# Antibody side chains at the surface of a Chloroflexota ABM domain

The target is an ABM domain-containing protein from Chloroflexota.

Target sequence: MYASIRKYYIIPGTLEELLRRVQEGFVPLISQIPGFRAYYVLEVRNDEVLSISIFDTQAGAEESVRRSADWVAKYLDSFLQGLPEIIVGQVRVQSSRMSFQ

Starting antibody Fv, numbered sequentially along each chain: VH: EVQLQQSGPELEKPGASVKISCMASGYTFTDYTMNWVKQSNGKSLEWIGNIDAENGVTRYNQKFKDKATLTVDKSSSTAYMQLKSLTSEDSAVYYCARSEKRPGRLQPLDYWGQGTSVTVSS VL: DIVMTQSPATLSVTPGDRVSLSCRASQSVGVRLHWYQQKSHESPRLLIKYASYSVIPSRFSGSGSGSDFTLSINSVEPEDVGVYYCQNTKGPVGTFGSGTKLEIK

Predicted structure:
């Protein structure tokens, strides 16, 4: 199982519209990538947003990075100060509650 | 408070070199990018280049890549710009200016040094 | 390089006037357009970033996107005398405009 973490610096005053576009446009796209498990967007601090994508395989995680780059360039360019910082890693320890199944 | 303190005025002969310093205080030096700007005749502003204060990676305006060399000394929180092979065209005020560090794109210059005047006598 | 054209070159005003300074880019820069003020014998100071975000609480506001941008001063005061520059950060070189000099009649 693999995770992709992407940090974005957003242009001040654009957070709510960015989140709306992600929910409506990007979530459907990433959810259709084979091996998709979960996707989270965190508001971390002023001008900083993190996304976390969880996939069964490294190939799925890498595909999500490519799809994110294309989608962000097309639809979010005016919301971001720069390109995302990206980390992809293998999940070695995990725990979750089954109550969401 | 953020401060950028530049070295004093320079008077040089054609063909000489000069090294301008920019000492930063009031923030974590390595979290930002240091930029250099040339102002000619008190009006025209030109971006020279920048340097990532943590890893020393530079980016140059093509116009200045053979004129300027940017370095940093992390231990003293100081950025440097060396200008070589000086001509009268290099007579200007030079500023250091800080920007946020963001991948892949230039950022606005949020704090500026006081400027260093360089005069190249003929 | 993206060419930044500022107009007018000089603007003479009376204190209390509302004024607008124009900046035009030779190609779209989105909102990656920033405004600086340089008073006599001082270094430039960032006023507005990303077209419309005010860095300092003031009478200054910015508007526009794409290739046409405006810096507005709600009510000019004598301390606003200086040169105003726009800069784009869309291209690989952060090109500045030639500036608009604001002066008091």
């Amino acid at each position: 199982m693999y995770a992709s973490i992407r940090k974005y610096y957003i242009i001040p005053g654009t957070l709510e519209e960015l989140l709306r576009r992600v929910q409506e446009g990007f979530v459907p796209l990433i959810s259709q990538i084979p091996g998709f498990r979960a996707y989270y967007v965190l508001e971390v601090r002023n001008d900083e947003v993190l996304s976390i994508s969880i996939f069964d395989t490294q190939a799925g995680a890498e595909e999500s990075v490519r799809r994110s780059a294309d989608w962000v360039a097309k639809y979010l360019d005016s919301f971001l100060q720069g390109l995302p910082e990206i980390i992809v890693g293998q999940v070695r320890v995990q725990s979750s509650r089954m109550s969401f199944q | 408070e953020v401060q950028l303190q530049q070295s004093g005025p320079e008077l040089e002969k054609p063909g000489a070199s000069v090294k301008i310093s920019c000492m930063a205080s009031g923030y974590t030096f390595t979290d930002y990018t240091m930029n250099w700007v040339k102002q000619s005749n008190g009006k025209s502003l030109e971006w020279i280049g920048n340097i990532d204060a943590e890893n020393g990676v530079t980016r140059y305006n093509q116009k200045f890549k053979d004129k300027a060399t940017l370095t940093v000394d992390k231990s003293s929180s100081t950025a440097y710009m060396q200008l070589k092979s000086l001509t009268s065209e290099d007579s200007a005020v030079y500023y250091c200016a800080r920007s946020e560090k963001r991948p892949g794109r230039l950022q606005p210059l949020d704090y500026w040094g006081q400027g260093t005047s360089v005069t190249v006598s003929s | 390089d993206i060419v930044m054209t500022q107009s007018p070159a000089t603007l003479s005003v009376t204190p209390g006037d509302r004024v607008s300074l124009s900046c035009r880019a030779s190609q779209s820069v989105g909102v990656r357009l920033h405004w600086y003020q340089q008073k006599s014998h001082e270094s430039p100071r960032l006023l507005i970033k990303y077209a419309s975000y005010s860095v300092i609480p003031s009478r200054f506001s910015g508007s526009g996107s794409g290739s046409d941008f405006t810096l507005s001063i709600n009510s000019v005061e004598p301390e606003d005398v200086g040169v105003y520059y726009c800069q784009n950060t869309k291209g690989p070189v952060g090109t500045f405009g030639s500036g608009t000099k604001l002066e008091i009649k």

All structures and changes in binding described here come from computation, not experiment.

## The CDR loops and their periphery

Step 1 combines heavy R102Y and P103L with light R32L and Y53F, and predicted affinity falls sharply relative to the starting design, the initial reference. Originally, heavy R102 hydrogen-bonds to target Q81, heavy P103 pairs backbones with target L83, light R32 binds around target D77, and light Y53 touches target P12. The variant cannot be placed reliably, so lost polar contacts are only a possible cause.

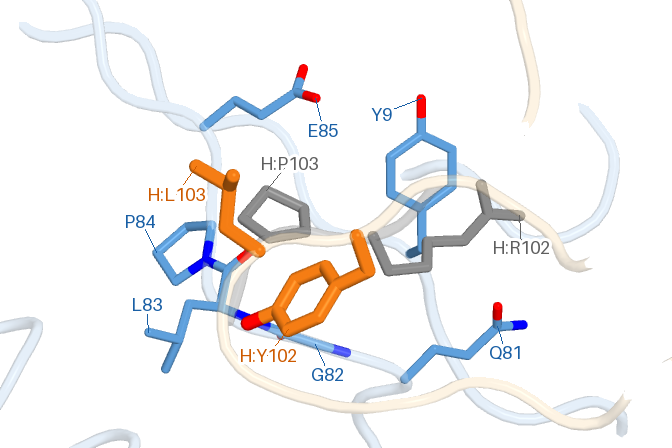
Heavy R102Y and P103L overlaid on the reference pose near target Y9, Q81 and L83, with old side chains gray, new ones orange and target residues blue. Dashes in these pictures mark polar contacts in a single prediction; the description keeps to bonds found in a majority of the models.

Step 2 introduces light V31L in CDR-L1 and is expected to enhance affinity. Valine only grazes target I11 and S78, whereas the longer leucine packs against I11. This hydrophobic contact apparently outweighs the loss of light R32's hydrogen bond to the target Q81 backbone. The variant becomes the reference.

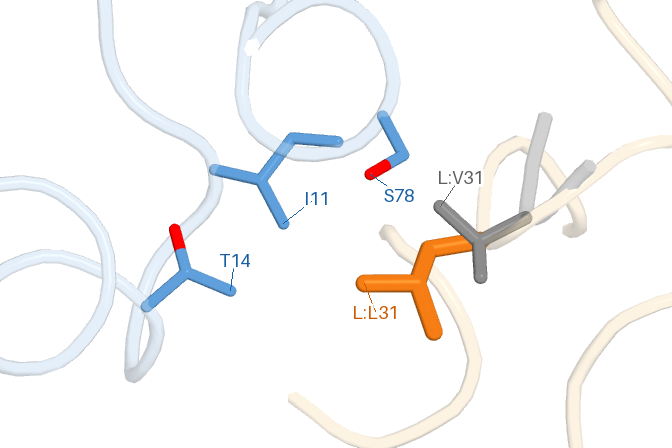
Light V31L beside target I11, T14 and S78.

Step 3, light V93P in CDR-L3, leaves predicted affinity essentially unchanged. Neither residue makes lasting contact with the target, and valine stays.

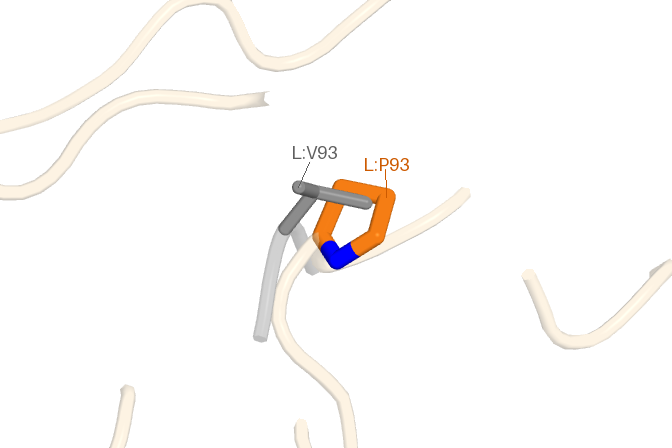
Light V93P, with no target residue close enough to draw.

Step 4 joins heavy R102F to light L31F, K49Y and Y53L, and ranks much worse. Phenylalanine cannot reproduce heavy R102's hydrogen bond to target Q81 or its salt bridge, in this reference, to target D47. The packing residues light L31 and Y53 change too, as does the noncontacting framework residue light K49. Without a dependable pose, the effects cannot be separated.

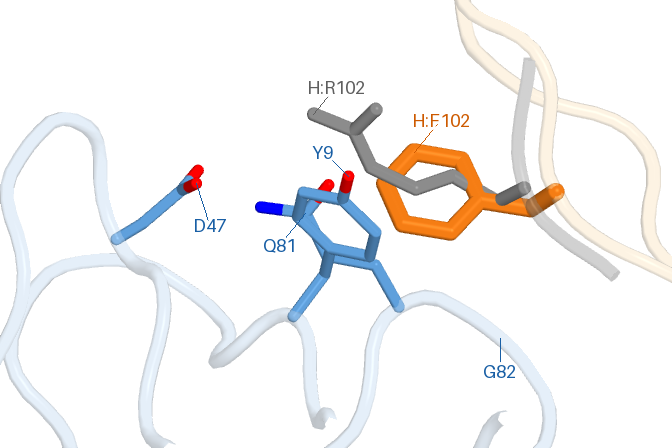
Heavy R102F overlaid on the reference pose near target Y9, D47 and Q81.

Step 5 makes heavy P103I and G104V together with light R32F and Y50T, giving a far poorer predicted binder with no trustworthy pose. Light R32's hydrogen bonds to the target D77 and L80 backbone are impossible for phenylalanine, and threonine offers less surface than light Y50 lays against target I11, P12 and Q81. The heavy mutations, beside target L83, may also contribute.

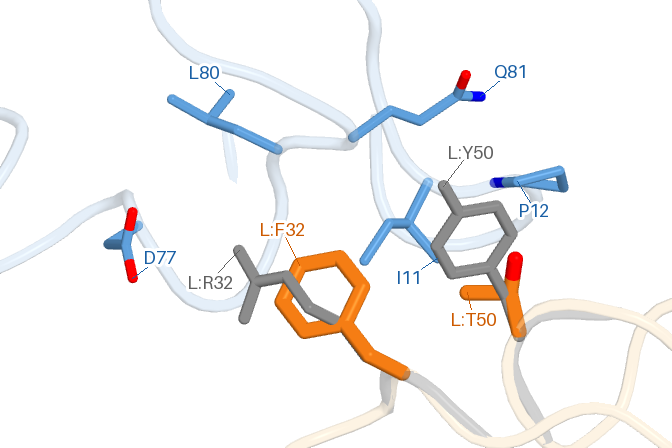
Light R32F and Y50T overlaid on the reference pose near target I11, P12, D77 and Q81.

## CDR-H3 and CDR-L2 around target D77 and I11

In step 6, heavy R105A with light Y53Q lowers predicted affinity greatly. Heavy R105 forms a salt bridge with target D77 and packs against target G82, while alanine merely brushes Q81 and G82. Light Q53 still touches target P12, but light Y50 no longer does. A new salt bridge from light K90 to target D77 is apparently insufficient compensation.

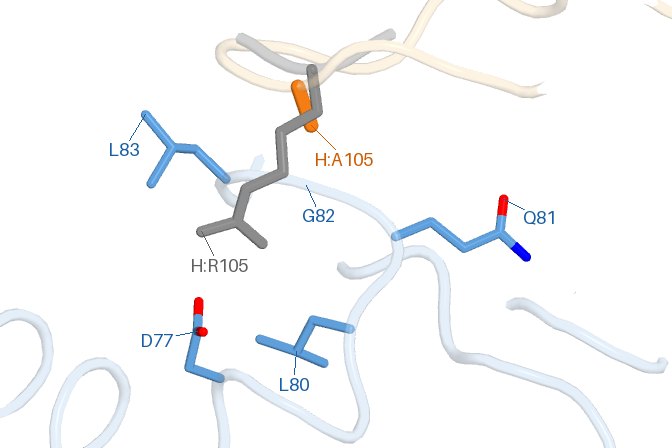
Heavy R105A near target D77, Q81 and G82.

Step 7, light Y50V alone, is expected to reduce affinity severely. No reliable pose remains, suggesting that a small hydrophobic side chain cannot replace the ring spanning target I11, P12 and Q81.

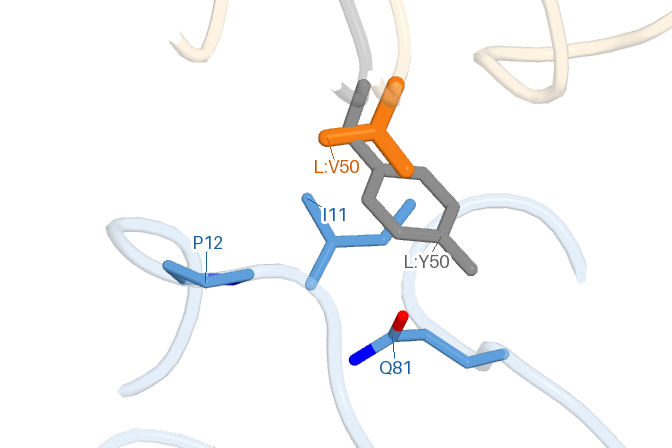
Light Y50V beside target I11, P12 and Q81.

Step 8 introduces heavy R105M and ranks far worse. Methionine packs against target Q81 and G82 but loses the salt bridge to D77. Length and packing thus seem inadequate without a polar tip.

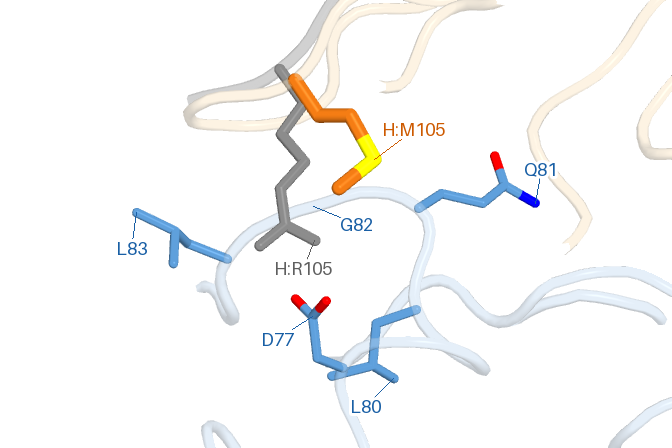
Heavy R105M near target D77, Q81 and G82.

With heavy G104I in step 9, predicted affinity falls steeply and the pose becomes uncertain. Glycine's faint contact with target L83 does not explain this; the loop may need its small size or backbone freedom.

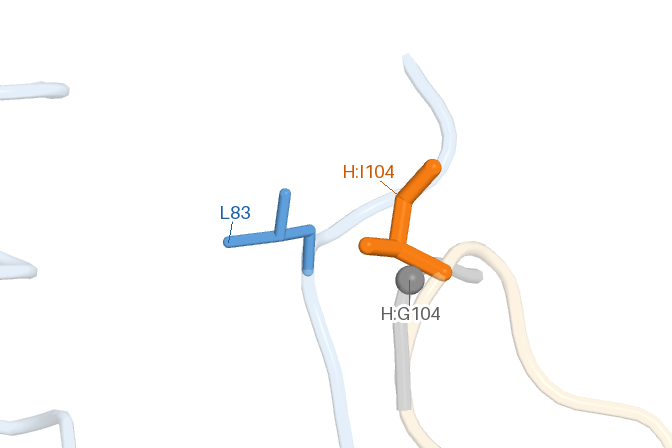
Heavy G104I beside target L83.

Step 10 pairs heavy R105Y with light Y50W, and predicted affinity rises. Heavy Y105 exchanges the salt bridge to target D77 for a hydrogen bond and packs against D77, G82 and L83. Light W50 covers target I11, P12 and Q81 with a larger ring system. Light K90 gains a salt bridge to target D77, and light R32 recovers its bond to the target Q81 backbone. Both mutations enter the reference, although their separate contributions are unresolved.

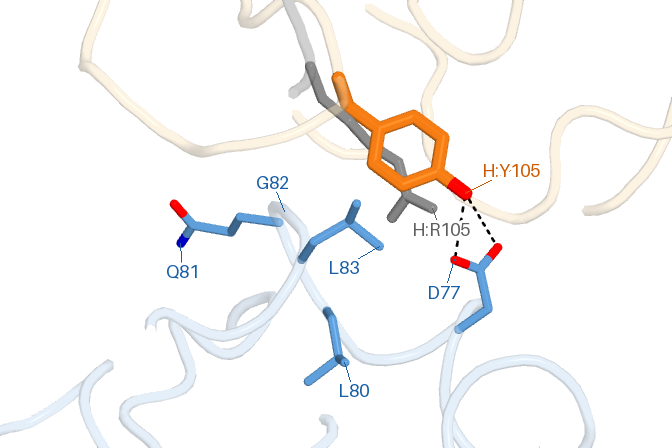
Heavy R105Y near target D77, G82 and L83.

## Polar contacts along target D77 to E85

Step 11 combines heavy R102S and Y105H with light R32Y and W50Y, and is a much poorer predicted binder, lacking a dependable pose. Both arginines that hydrogen-bond to target Q81 disappear, and the rings facing target D77 and I11 shrink. Any of these changes could matter.

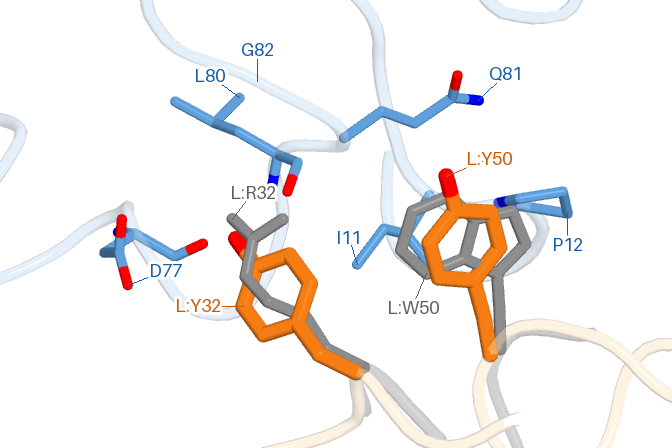
Light R32Y and W50Y overlaid on the reference pose near target I11, P12, D77 and Q81.

Step 12, heavy R102E with G104E, ranks much worse and cannot be placed reliably. Glutamate replaces the arginine contacting target Y9 and Q81, and might repel nearby target D47. Losing the glycine beside target L83 could also suffice, as step 9 suggests.

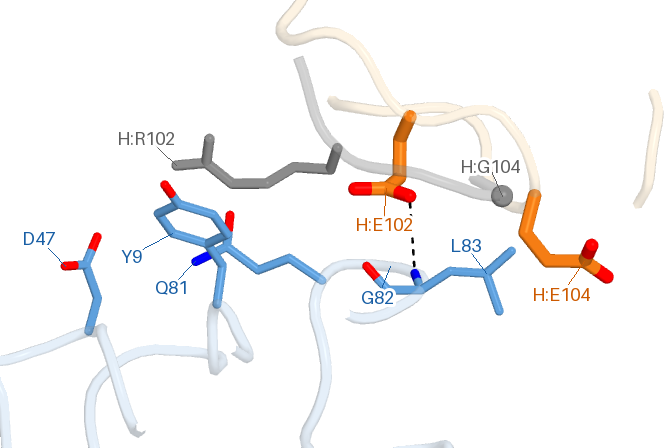
Heavy R102E and G104E near target Y9, D47, Q81 and L83.

Step 13 combines heavy T33Y and P103H with light R32K and Y53D, and is expected to enhance affinity. Heavy H103 preserves the backbone hydrogen bond to target L83 and the packing on L83 and E85. Light K32 still bonds to the backbone of target D77 and L80, but gives up the salt bridge to D77 and the bond to Q81. Light D53 still touches target P12, while heavy position 33, in CDR-H1, remains without steady contact. These contacts do not explain the gain, and the whole set passes into the reference.

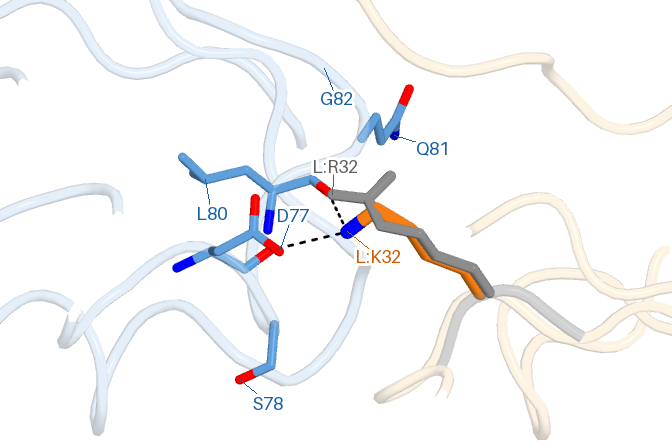
Light R32K near target D77, L80 and Q81.

Step 14, light K32L, sends predicted affinity sharply down and leaves no credible pose. Leucine's side chain cannot donate hydrogen bonds to the backbone of target D77 and L80, a role that lysine and arginine both appear to fill.

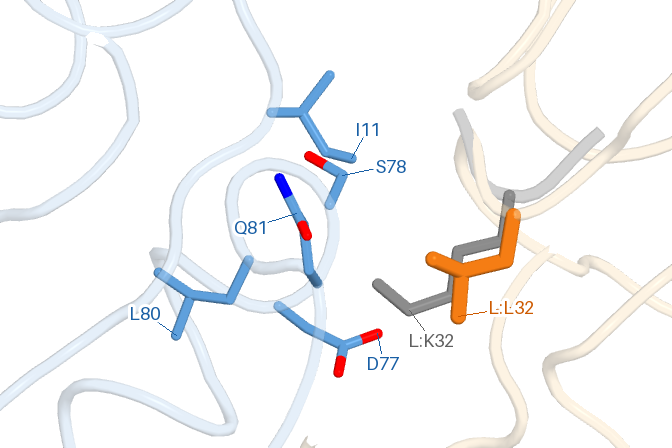
Light K32L near target D77, L80 and Q81.

## The rings and loop residues flanking target Q81

Step 15 makes heavy Y105R and Q107T with light W50Y and D53Y, and ranks far worse. Heavy R105 restores its salt bridge to target D77, but heavy T107 loses glutamine's hydrogen bond to the target Q81 backbone. Light Y50 misses target P12, which light Y53 still touches. The shorter reach at heavy 107 and light 50 may jointly account for the decline.

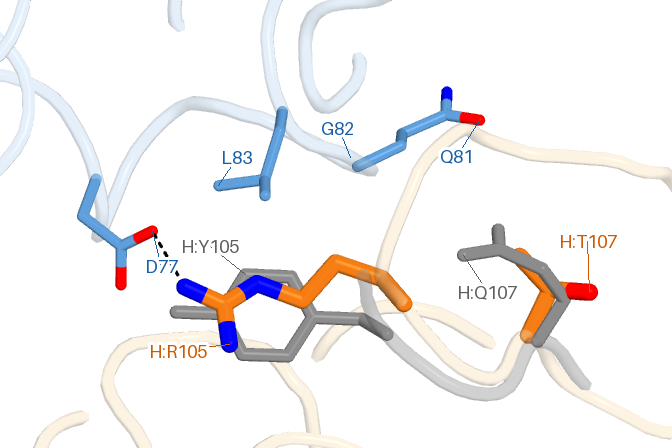
Heavy Y105R and Q107T near target D77, Q81 and G82.

In step 16, light W50T is expected to reduce affinity greatly. As with valine, the pose becomes unreliable, supporting the inference that target I11, P12 and Q81 need a broad aromatic partner.

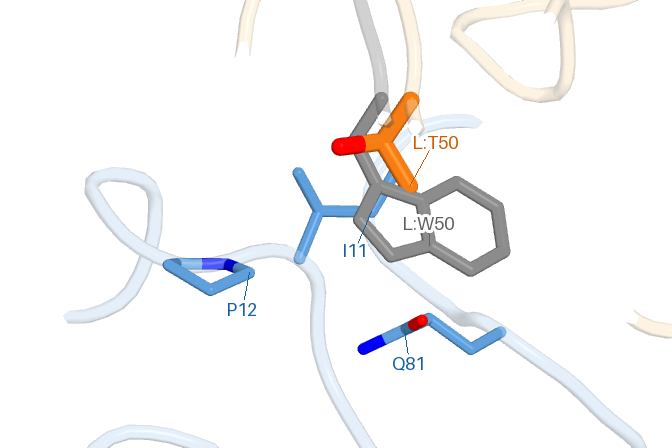
Light W50T beside target I11, P12 and Q81.

Step 17 pairs heavy H103G with light W50Y and yields a far poorer predicted binder with an uncertain pose. Glycine removes the side chain lying against target L83 and E85 and may loosen the backbone pairing. The smaller ring over target I11 and P12 may add to the cost.

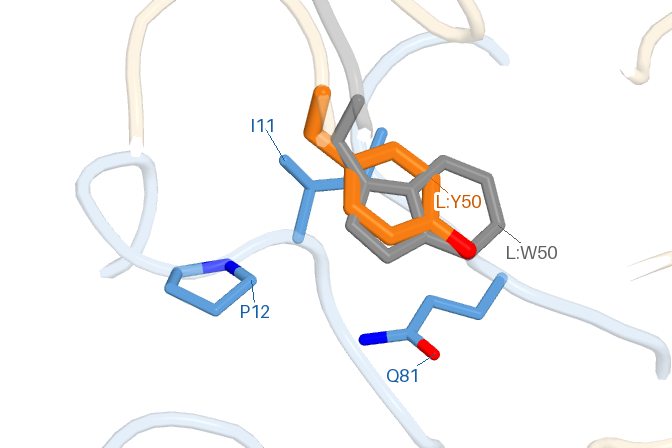
Light W50Y beside target I11, P12 and Q81.

Step 18, heavy Y105N, ranks worse. Asparagine is polar but apparently too short: it loses the hydrogen bond to target D77 and only skims Q81 and G82. Heavy R102 also stops packing against target Q81.

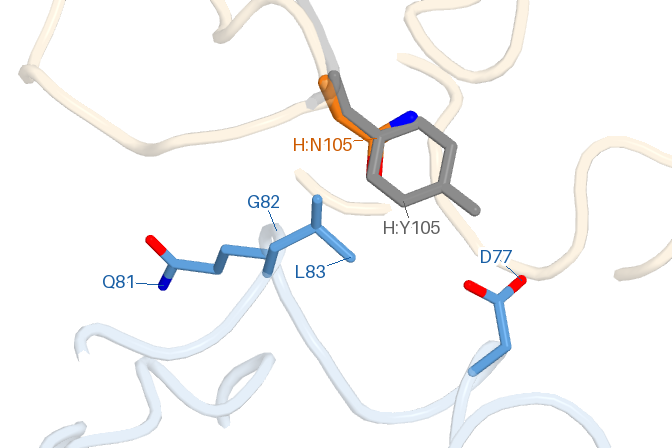
Heavy Y105N near target D77, Q81 and G82.

## What the predictions favor

The best design is the step 13 variant, carrying heavy T33Y, P103H and R105Y and light V31L, R32K, Y50W and Y53D. It ranks far better than the start, and its interface is predicted with confidence.

Final sequence: VH: EVQLQQSGPELEKPGASVKISCMASGYTFTDYYMNWVKQSNGKSLEWIGNIDAENGVTRYNQKFKDKATLTVDKSSSTAYMQLKSLTSEDSAVYYCARSEKRHGYLQPLDYWGQGTSVTVSS VL: DIVMTQSPATLSVTPGDRVSLSCRASQSVGLKLHWYQQKSHESPRLLIKWASDSVIPSRFSGSGSGSDFTLSINSVEPEDVGVYYCQNTKGPVGTFGSGTKLEIK

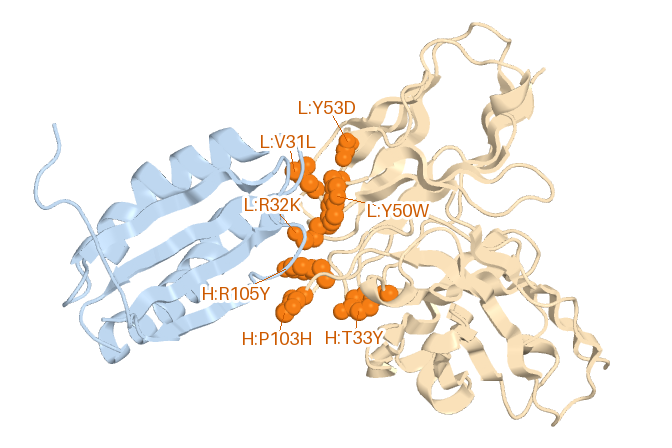
The final complex, with the target pale blue, the binder pale orange and side chains that differ from the start as orange spheres.

Over target I11 and P12, the predictions favor a large aromatic residue at light 50, with leucine at light 31 adding packing on I11. Light 53 maintains contact with P12 through quite different side chains.

Around target D77, they favor long side chains that donate hydrogen bonds: lysine or arginine at light 32, and tyrosine or arginine at heavy 105, with light K90 supplying a salt bridge in the best design. Heavy R102 and Q107 hydrogen-bond to target Q81, though neither is tested alone. Heavy 103, as histidine or proline, pairs backbones with target L83, and heavy 104 is best left as glycine.

The changes to avoid are small side chains at light 50, leucine at light 32, short or nonpolar residues at heavy 105, and bulk at heavy 104. Added hydrophobic surface appears useful beside target I11, but not at the expense of the polar contacts around D77.